Client: The target is a YhbY family RNA-binding protein from Thermoprotei: MQKSRKVINTILGSPHIRIGKKGINENVIESVKEILKNEGVIKIRIMKSFKRNYGLEINEIASKVAELVDGEVRDIRGNTFIITKKTVKKRSAAGGI

The starting antibody Fv, numbered sequentially along each chain, is: VH: EVQLQQSGPELVKPGASVKISCKTSGYTFTNYIIYWVKQSLGKSLEWIGGNNLKFDRITYKQFFKGKATLTVDKSSSTAYMELRSLTSEDSAVYYCARQSTTISKDDDFWGQGTSVTVSS VL: DIVMTQSQKFMSTSVGDRVSVTCKSSQNLVPYVAWYQQKPGQSPKALIYSATSRHSGVPDHFTGSGSGTDFTLTISNVQSADLAEYFCQQRFFDPQTFGGGTKLEIK

Predicted starting complex, target first:
């Protein structure tokens, strides 16, 4: 399974954050971090007003945000992308071996 | 060692075009951004545009759309900027610079600059 | 476009002094801001990236700080070799933008 049930459900749901004309700043990044901490996954929508004001494409934006929040891009569709916590293979059943 | 070597000075007439080259070495050309900067005598630095080779995207500052055209030759690791319909306002030193596509290590390397003088 | 404003066009100082060059952005930024030194007849030299991180080989008397809209390059124990113009740049959004520059003169 390439995508988890949690990611699939997030694809189908509403975005947690919409990013518009004010762009991406520290407040936005901290909000993404908080949601990622609490939910383990976040869906972000880039509004048309963002695209009109800034010369970045969705794949570039997703890459930058993921790096800033120490996360992993799991899906990009239209003007939305999904980030999860970095995939660290679950430790063996013993943990910490 | 990362190096950006620009083509030599240009003295041109109004209405002409010039094509400035920026030959790179010491890194993987297609993993980075090459951007271009204009500096008129005694003035600040103006970002003209950038070619993000990793994401295959070119962006221009609005003022330079129609003035500048950014291209690359991947086989020679060389970036180019063509300036068209030159006027005296285009007389400046032009730089190419290499920018990382990652935030965690944002190394920045600049060419030596290319002087363009537009005179009648 | 994001405007980067360096309100001081000229600053005059003496060897050994501490000077701060300021840069204000027109909106809140992630601190993906660079500082450059440019001496006459030379290309810009990168000093600081990500607002606070020093490039390799840059003396430690150059210190970057700031966040949000306010960014500062501090030069402690100014030396005669620090005679130059200093520029800030925001590098997160395209088009990228530079400050207008601050010329540091040393008495």
């Amino acid at each position: 399974m390439q995508k988890s049930r949690k990611v699939i459900n997030t694809i189908l749901g509403s975005p947690h954050i919409r990013i518009g004309k004010k762009g991406i700043n520290e407040n936005v990044i901290e909000s993404v971090k908080e949601i990622l901490k609490n939910e383990g996954v976040i869906k972000i929508r880039i509004m048309k007003s963002f695209k009109r004001n800034y010369g970045l494409e969705i794949n570039e934006i997703a890459s930058k945000v993921a790096e800033l929040v120490d996360g992993e891009v799991r899906d990009i569709r239209g003007n939305t992308f999904i980030i999860t916590k970095k995939t660290v293979k679950k430790r063996s059943a013993a943990g910490g071996i | 060692e990362v190096q950006l070597q620009q083509s030599g000075p240009e003295l041109v007439k109004p209405g002409a075009s010039v094509k400035i080259s920026c030959k790179t070495s010491g890194y993987t050309f297609t993993n980075y951004i090459i951007y271009w900067v204009k500096q008129s005598l005694g003035k600040s630095l103006e970002w003209i545009g950038g070619n993000n080779l990793k994401f295959d995207r070119i962006t221009y500052k609005q003022f330079f759309k129609g003035k500048a055209t950014l291209t690359v030759d991947k086989s020679s690791s060389t970036a180019y900027m063509e300036l068209r319909s030159l006027t005296s306002e285009d007389s400046a030193v032009y730089y190419c610079a290499r920018q990382s596509t990652t935030i965690s290590k944002d190394d920045d390397f600049w060419g030596q600059g290319t002087s363009v003088t537009v005179s009648s | 476009d994001i405007v980067m404003t360096q309100s001081q066009k000229f600053m005059s100082t003496s060897v050994g002094d501490r000077v701060s060059v300021t840069c204000k952005s027109s909106q809140n930024l992630v601190p993906y801001v660079a500082w450059y030194q440019q001496k006459p007849g030379q290309s810009p030299k990168a000093l600081i990236y990500s607002a606070t991180s020093r490039h390799s080989g840059v003396p430690d008397h150059f210190t970057g700080s700031g966040s949000g809209t306010d960014f500062t390059l501090t030069i402690s124990n100014v030396q005669s070799a620090d005679l130059a113009e200093y520029f800030c740049q925001q590098r997160f959004f395209d088009p990228q933008t530079f400050g207008g520059g601050t010329k540091l003169e040393i008495k």

Consultant: All structures and binding outcomes here are computational estimates, and none has been measured.

Client: What happens with heavy T59→Q and light P31→N? The threonine hydrogen-bonds to the backbone of target G55, and the proline rests against target E26.

Consultant: This mutant is predicted to destabilize the complex greatly. No reliable binding arrangement emerges, so contacts cannot show which mutation is responsible.

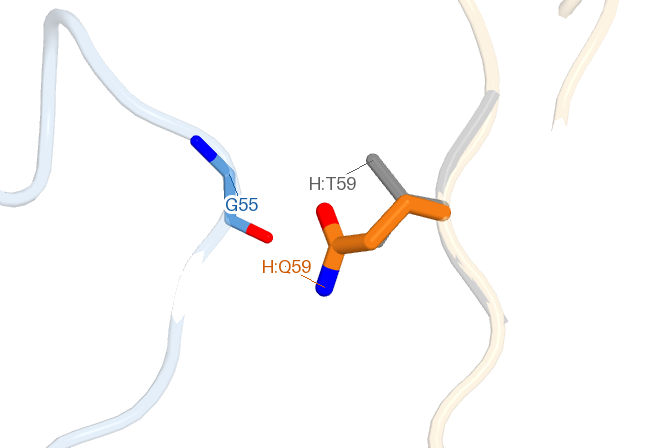
Heavy T59→Q is overlaid on the parent pose near target G55, with the old side chain gray, the new one orange and the target blue. Dashes in these pictures mark polar contacts in a single prediction; the text counts only contacts that most of the models share.

Client: How about heavy F55→P with heavy R57→E? The phenylalanine touches target N59 and E60. The arginine bonds to target G55's backbone, lies against L56 and E57, and salt-bridges E60.

Consultant: Strong destabilization is predicted, with no dependable pose. Glutamate may be repelled by this acidic patch, while proline could distort the loop.

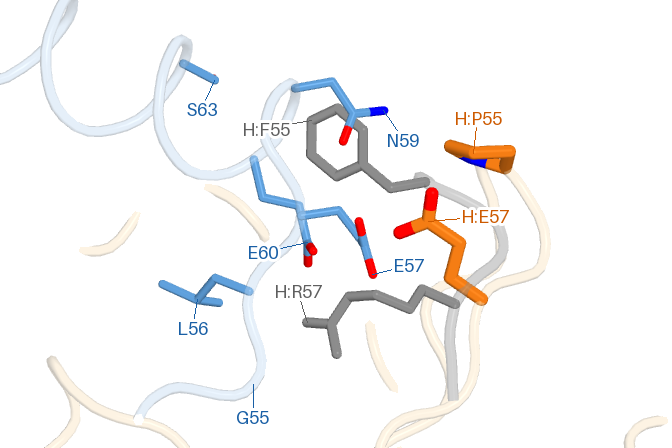
Heavy F55→P and R57→E are overlaid on the parent pose near target G55, E57, N59 and E60.

Client: And light N28→Y with light F93→V? The asparagine contacts target N25, and the phenylalanine meets target G23, I24, F50 and Y54.

Consultant: The pair is predicted to destabilize the complex severely. Its placement is uncertain, but valine may be too short for that largely hydrophobic surface, or the tyrosine too bulky.

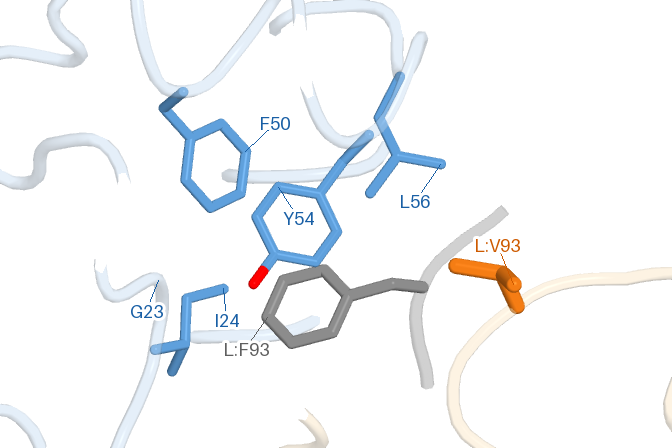
Light F93→V is shown with target I24, F50 and Y54.

Client: Suppose light F93→Y accompanies heavy T102→S, where the threonine only grazes target E67?

Consultant: Predicted stability hardly moves, so the starting design remains the parent sequence. The serine hydrogen-bonds to target E67, and the tyrosine bonds to target I24's backbone while still touching F50 and Y54. Heavy T59 loses its hydrogen bond, perhaps offsetting those gains.

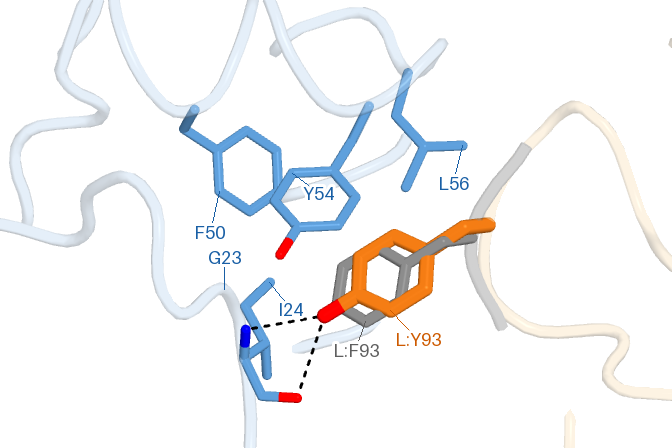
Light F93→Y is shown with target I24, F50 and Y54.

Client: What of light Q27→Y and light F92→H? The glutamine hydrogen-bonds to target Y54 and the K22 backbone, and the phenylalanine sits against target I24, K64 and L68.

Consultant: They are predicted to destabilize the complex sharply, leaving no trustworthy pose. Histidine may be too polar for that site, though losing the glutamine's bonds could also matter.

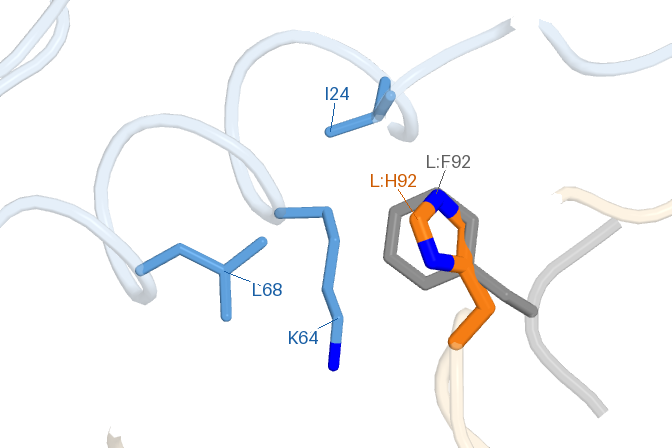
Light F92→H appears beside target I24, K64 and L68.

Client: What about light Y32→T and light D94→Y? The tyrosine just brushes target K64. The aspartate touches target G55 and L56, with a backbone-to-backbone bond to G55.

Consultant: This mutant is predicted to stabilize the complex and becomes the parent sequence. Light Y94 pairs its backbone with that of target Y54, covers G55 and L56, and hydrogen-bonds to E60. Light T32 makes no lasting contact, and heavy R57 and T59 lose their bonds to target G55. The new tyrosine's reach plausibly helps, as may removing a negative charge near target E60, but neither mutation is tested alone.

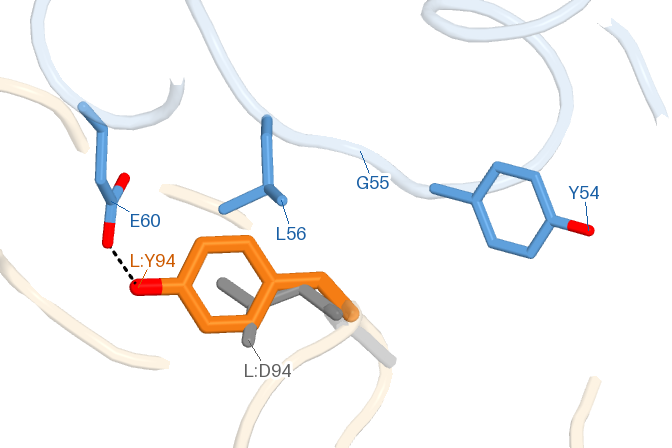
Light D94→Y appears with target Y54, G55, L56 and E60.

Client: And heavy S104→R? This CDR-H3 serine bonds to target E67 through both backbone and side chain.

Consultant: Arginine is predicted to stabilize the complex, and it is carried forward. It keeps the backbone bond, hydrogen-bonds to the backbones of target E67 and L68, and forms a salt bridge with target D70. A long, positive side chain probably suits this acidic helix end.

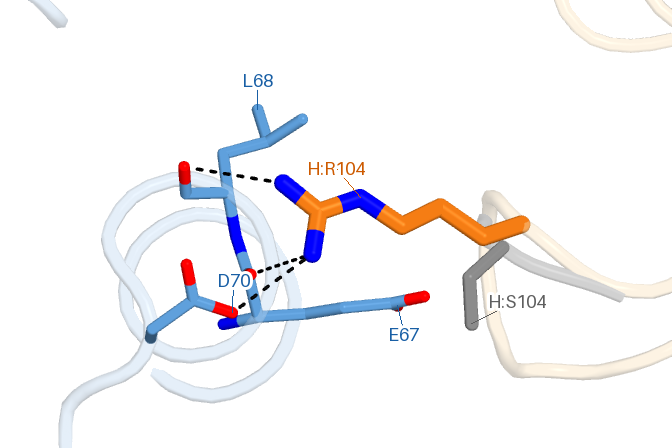
Heavy S104→R is drawn with target E67, L68 and D70.

Client: What if that arginine changes, heavy R104→Q, along with light F92→V? The phenylalanine now touches target I24, L56, K64 and L68.

Consultant: A large destabilization is predicted, without a credible pose. The lost charge, the lost ring or both could account for it.

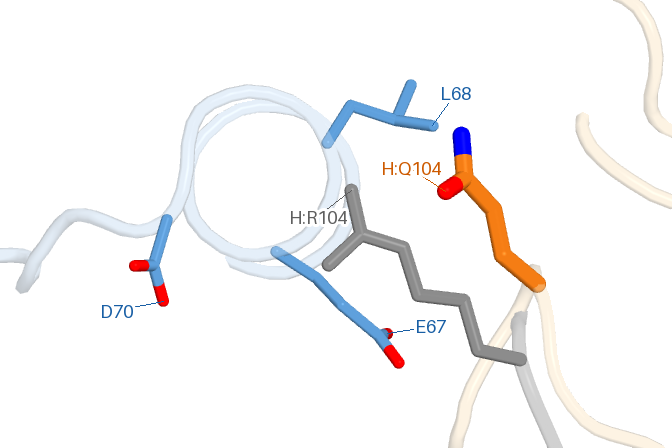
Heavy R104→Q is drawn with target E67, L68 and D70.

Client: How do light P31→F and light Y94→F fare? The proline meets target E26, and the tyrosine spans target Y54 to L56 and bonds to E60.

Consultant: Together they are predicted to destabilize the complex greatly, and the geometry is unresolved. Phenylalanine lacks the hydroxyl for target E60, and replacing proline may reshape CDR-L1.

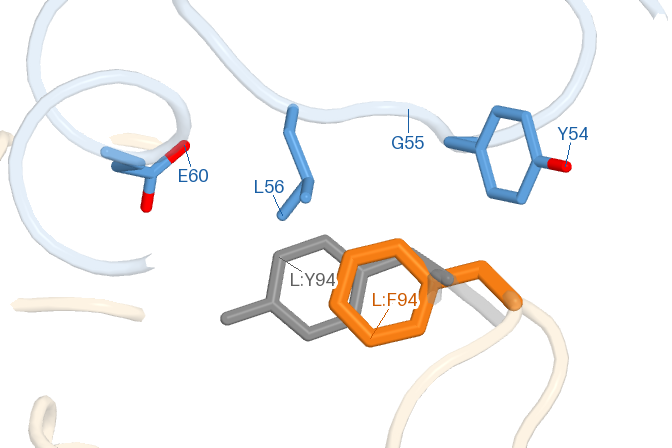
Light Y94→F is shown with target Y54, G55, L56 and E60.

Client: Take heavy F29→L with heavy R104→K. The phenylalanine has no consistent target contact, while the arginine engages target E67, L68 and D70.

Consultant: The combination is predicted to stabilize the complex, and both mutations enter the parent sequence. The leucine makes no steady contact either, and the lysine keeps only the backbone bond to target E67. Heavy F55 gains target S63, but heavy R57 loses its bond to target G55 and its salt bridge to E60. These contacts do not explain the gain.

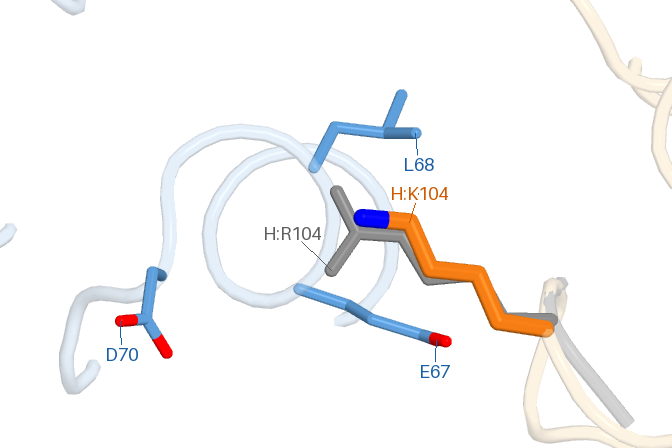
Heavy R104→K appears beside target E67, L68 and D70.

Client: What does light F93→Y do alone? The ring currently lies against target I24, F50, Y54 and L56.

Consultant: It leaves predicted stability about the same and is not kept. Packing against target I24 gives way to a hydrogen bond with its backbone, apparently an even trade.

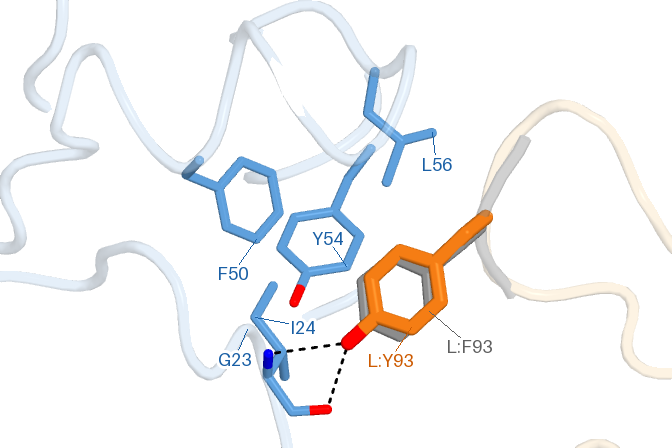
Light F93→Y is drawn among target I24, F50, Y54 and L56.

Client: And heavy F55→M with light Y94→F? The phenylalanine covers target N59, E60 and S63, and the tyrosine both touches and bonds to target E60.

Consultant: This mutant is predicted to destabilize the complex. Methionine misses target S63, and both light F94 and heavy N52 lack their bonds to target E60, although heavy R57 regains its salt bridge. Poorer hydrogen bonding around that glutamate is a plausible cause.

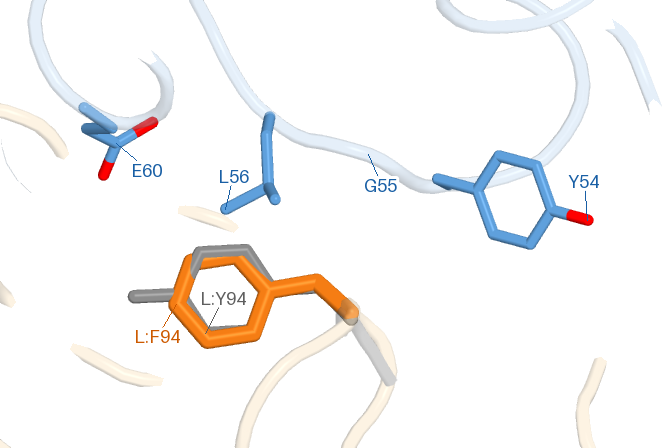
Light Y94→F appears with target Y54, G55, L56 and E60.

Client: How about heavy N52→D and heavy T59→I? The asparagine hydrogen-bonds to target E60, and the threonine scarcely reaches target G55.

Consultant: Little change in stability is predicted, so the parent sequence stays. The isoleucine has no regular partner, the aspartate puts a like charge near target E60, and light Y94 lets go of that glutamate. New bonds from heavy K54 to target S63, and from heavy R57 to target G55 and E60, may compensate.

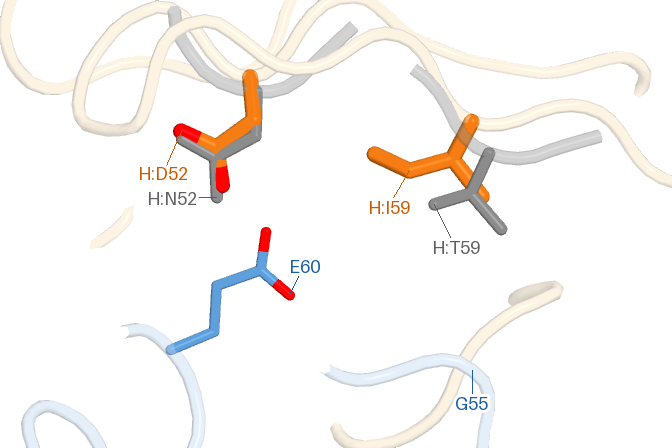
Heavy N52→D and T59→I are shown with target G55 and E60.

Client: What about light F92→G, where the ring contacts target I24, L56, K64 and L68?

Consultant: This single mutation is predicted to destabilize the complex severely, and no convincing pose remains. Glycine probably leaves a hydrophobic gap and may loosen CDR-L3.

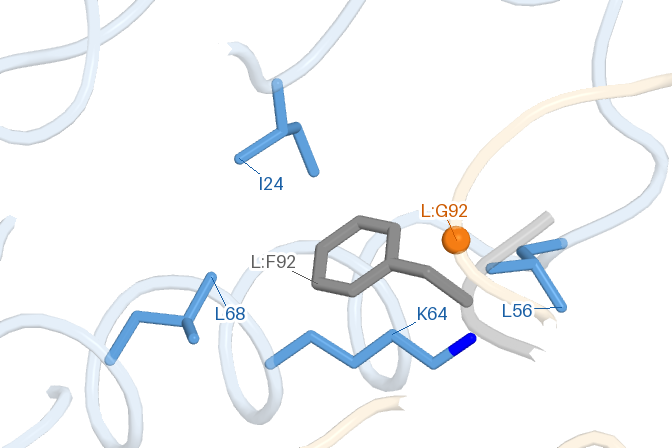
Light F92→G is drawn with target I24, L56, K64 and L68.

Client: Suppose light V30→L joins light F93→Y? The valine touches target I24, N25 and L68, and the phenylalanine target I24, F50, Y54 and L56.

Consultant: The complex is predicted to be about as stable, and neither mutation is retained. Leucine gains target E26 and I29 but gives up L68, while light N28 leaves target N25. The tyrosine again bonds to target I24's backbone. Contacts seem to shift without improving.

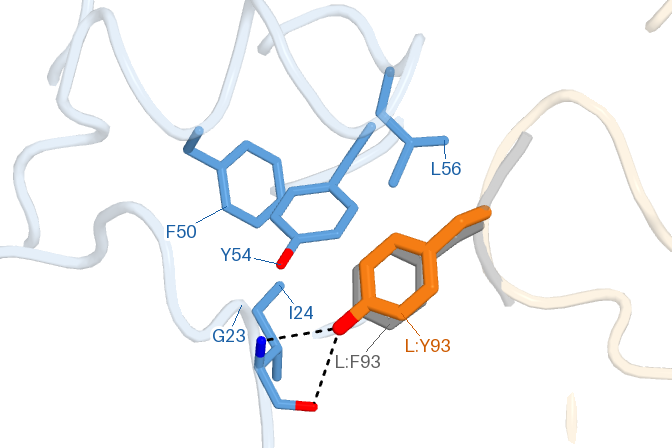
Light F93→Y appears beside target I24, F50, Y54 and L56.

Client: And light V30→Y with light F92→Q? Both original residues rest against target I24 and L68, among other neighbors.

Consultant: The prediction is a strongly destabilized complex. The tyrosine contacts target N25, E26, I29 and L68, and the glutamine only bonds to target I24's backbone. Light positions 30, 92 and 93 all stop packing against target I24, and new polar bonds probably cannot replace that burial.

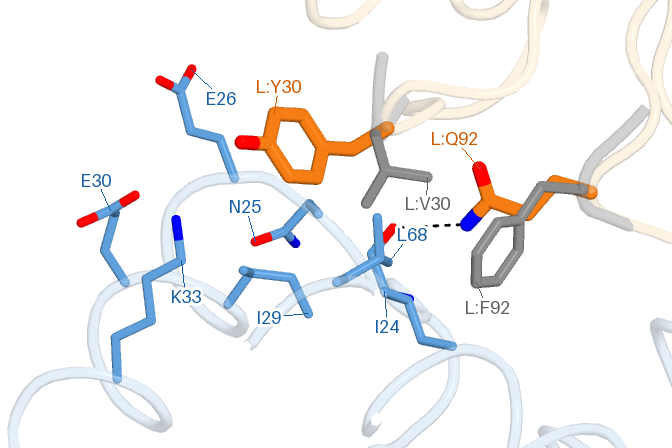
Light V30→Y and F92→Q are shown with target I24, N25, E26, I29 and L68.

Client: Which design comes out best overall?

Consultant: It carries heavy F29→L and S104→K with light Y32→T and D94→Y, and is predicted to form a far more stable complex than the starting design: VH: EVQLQQSGPELVKPGASVKISCKTSGYTLTNYIIYWVKQSLGKSLEWIGGNNLKFDRITYKQFFKGKATLTVDKSSSTAYMELRSLTSEDSAVYYCARQSTTIKKDDDFWGQGTSVTVSS VL: DIVMTQSQKFMSTSVGDRVSVTCKSSQNLVPTVAWYQQKPGQSPKALIYSATSRHSGVPDHFTGSGSGTDFTLTISNVQSADLAEYFCQQRFFYPQTFGGGTKLEIK

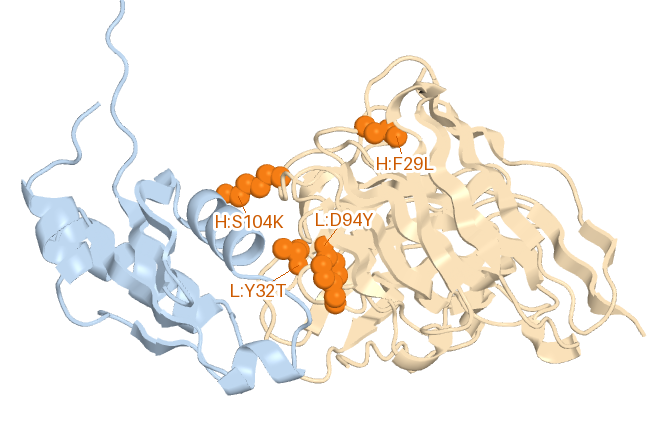
The whole final complex shows the target in pale blue and the binder in pale orange, with side chains that differ from the start as orange spheres.

Client: So what does this target want from a binder?

Consultant: The predictions favor hydrophobic cover for target I24, F50, Y54, L56 and L68. The clearest case is phenylalanine at light 92: every mutant replacing it fares far worse, though only glycine is tested alone. Light 93 accepts phenylalanine or tyrosine, and light 30 valine or leucine.

Around target E60, they favor tyrosine at light 94, with heavy F55 for packing and heavy N52 for hydrogen bonding, although aspartate there is tolerated in one pairing. Near target E67, heavy I103 supplies packing, and heavy 104 does well with arginine or lysine, with no need for a salt bridge to target D70.

They argue against small or polar residues at light 92. On the weaker evidence of paired mutations, they also disfavor shrinking light 93, removing the light Y94 hydroxyl, replacing light P31 or heavy F55, and making heavy 57 acidic.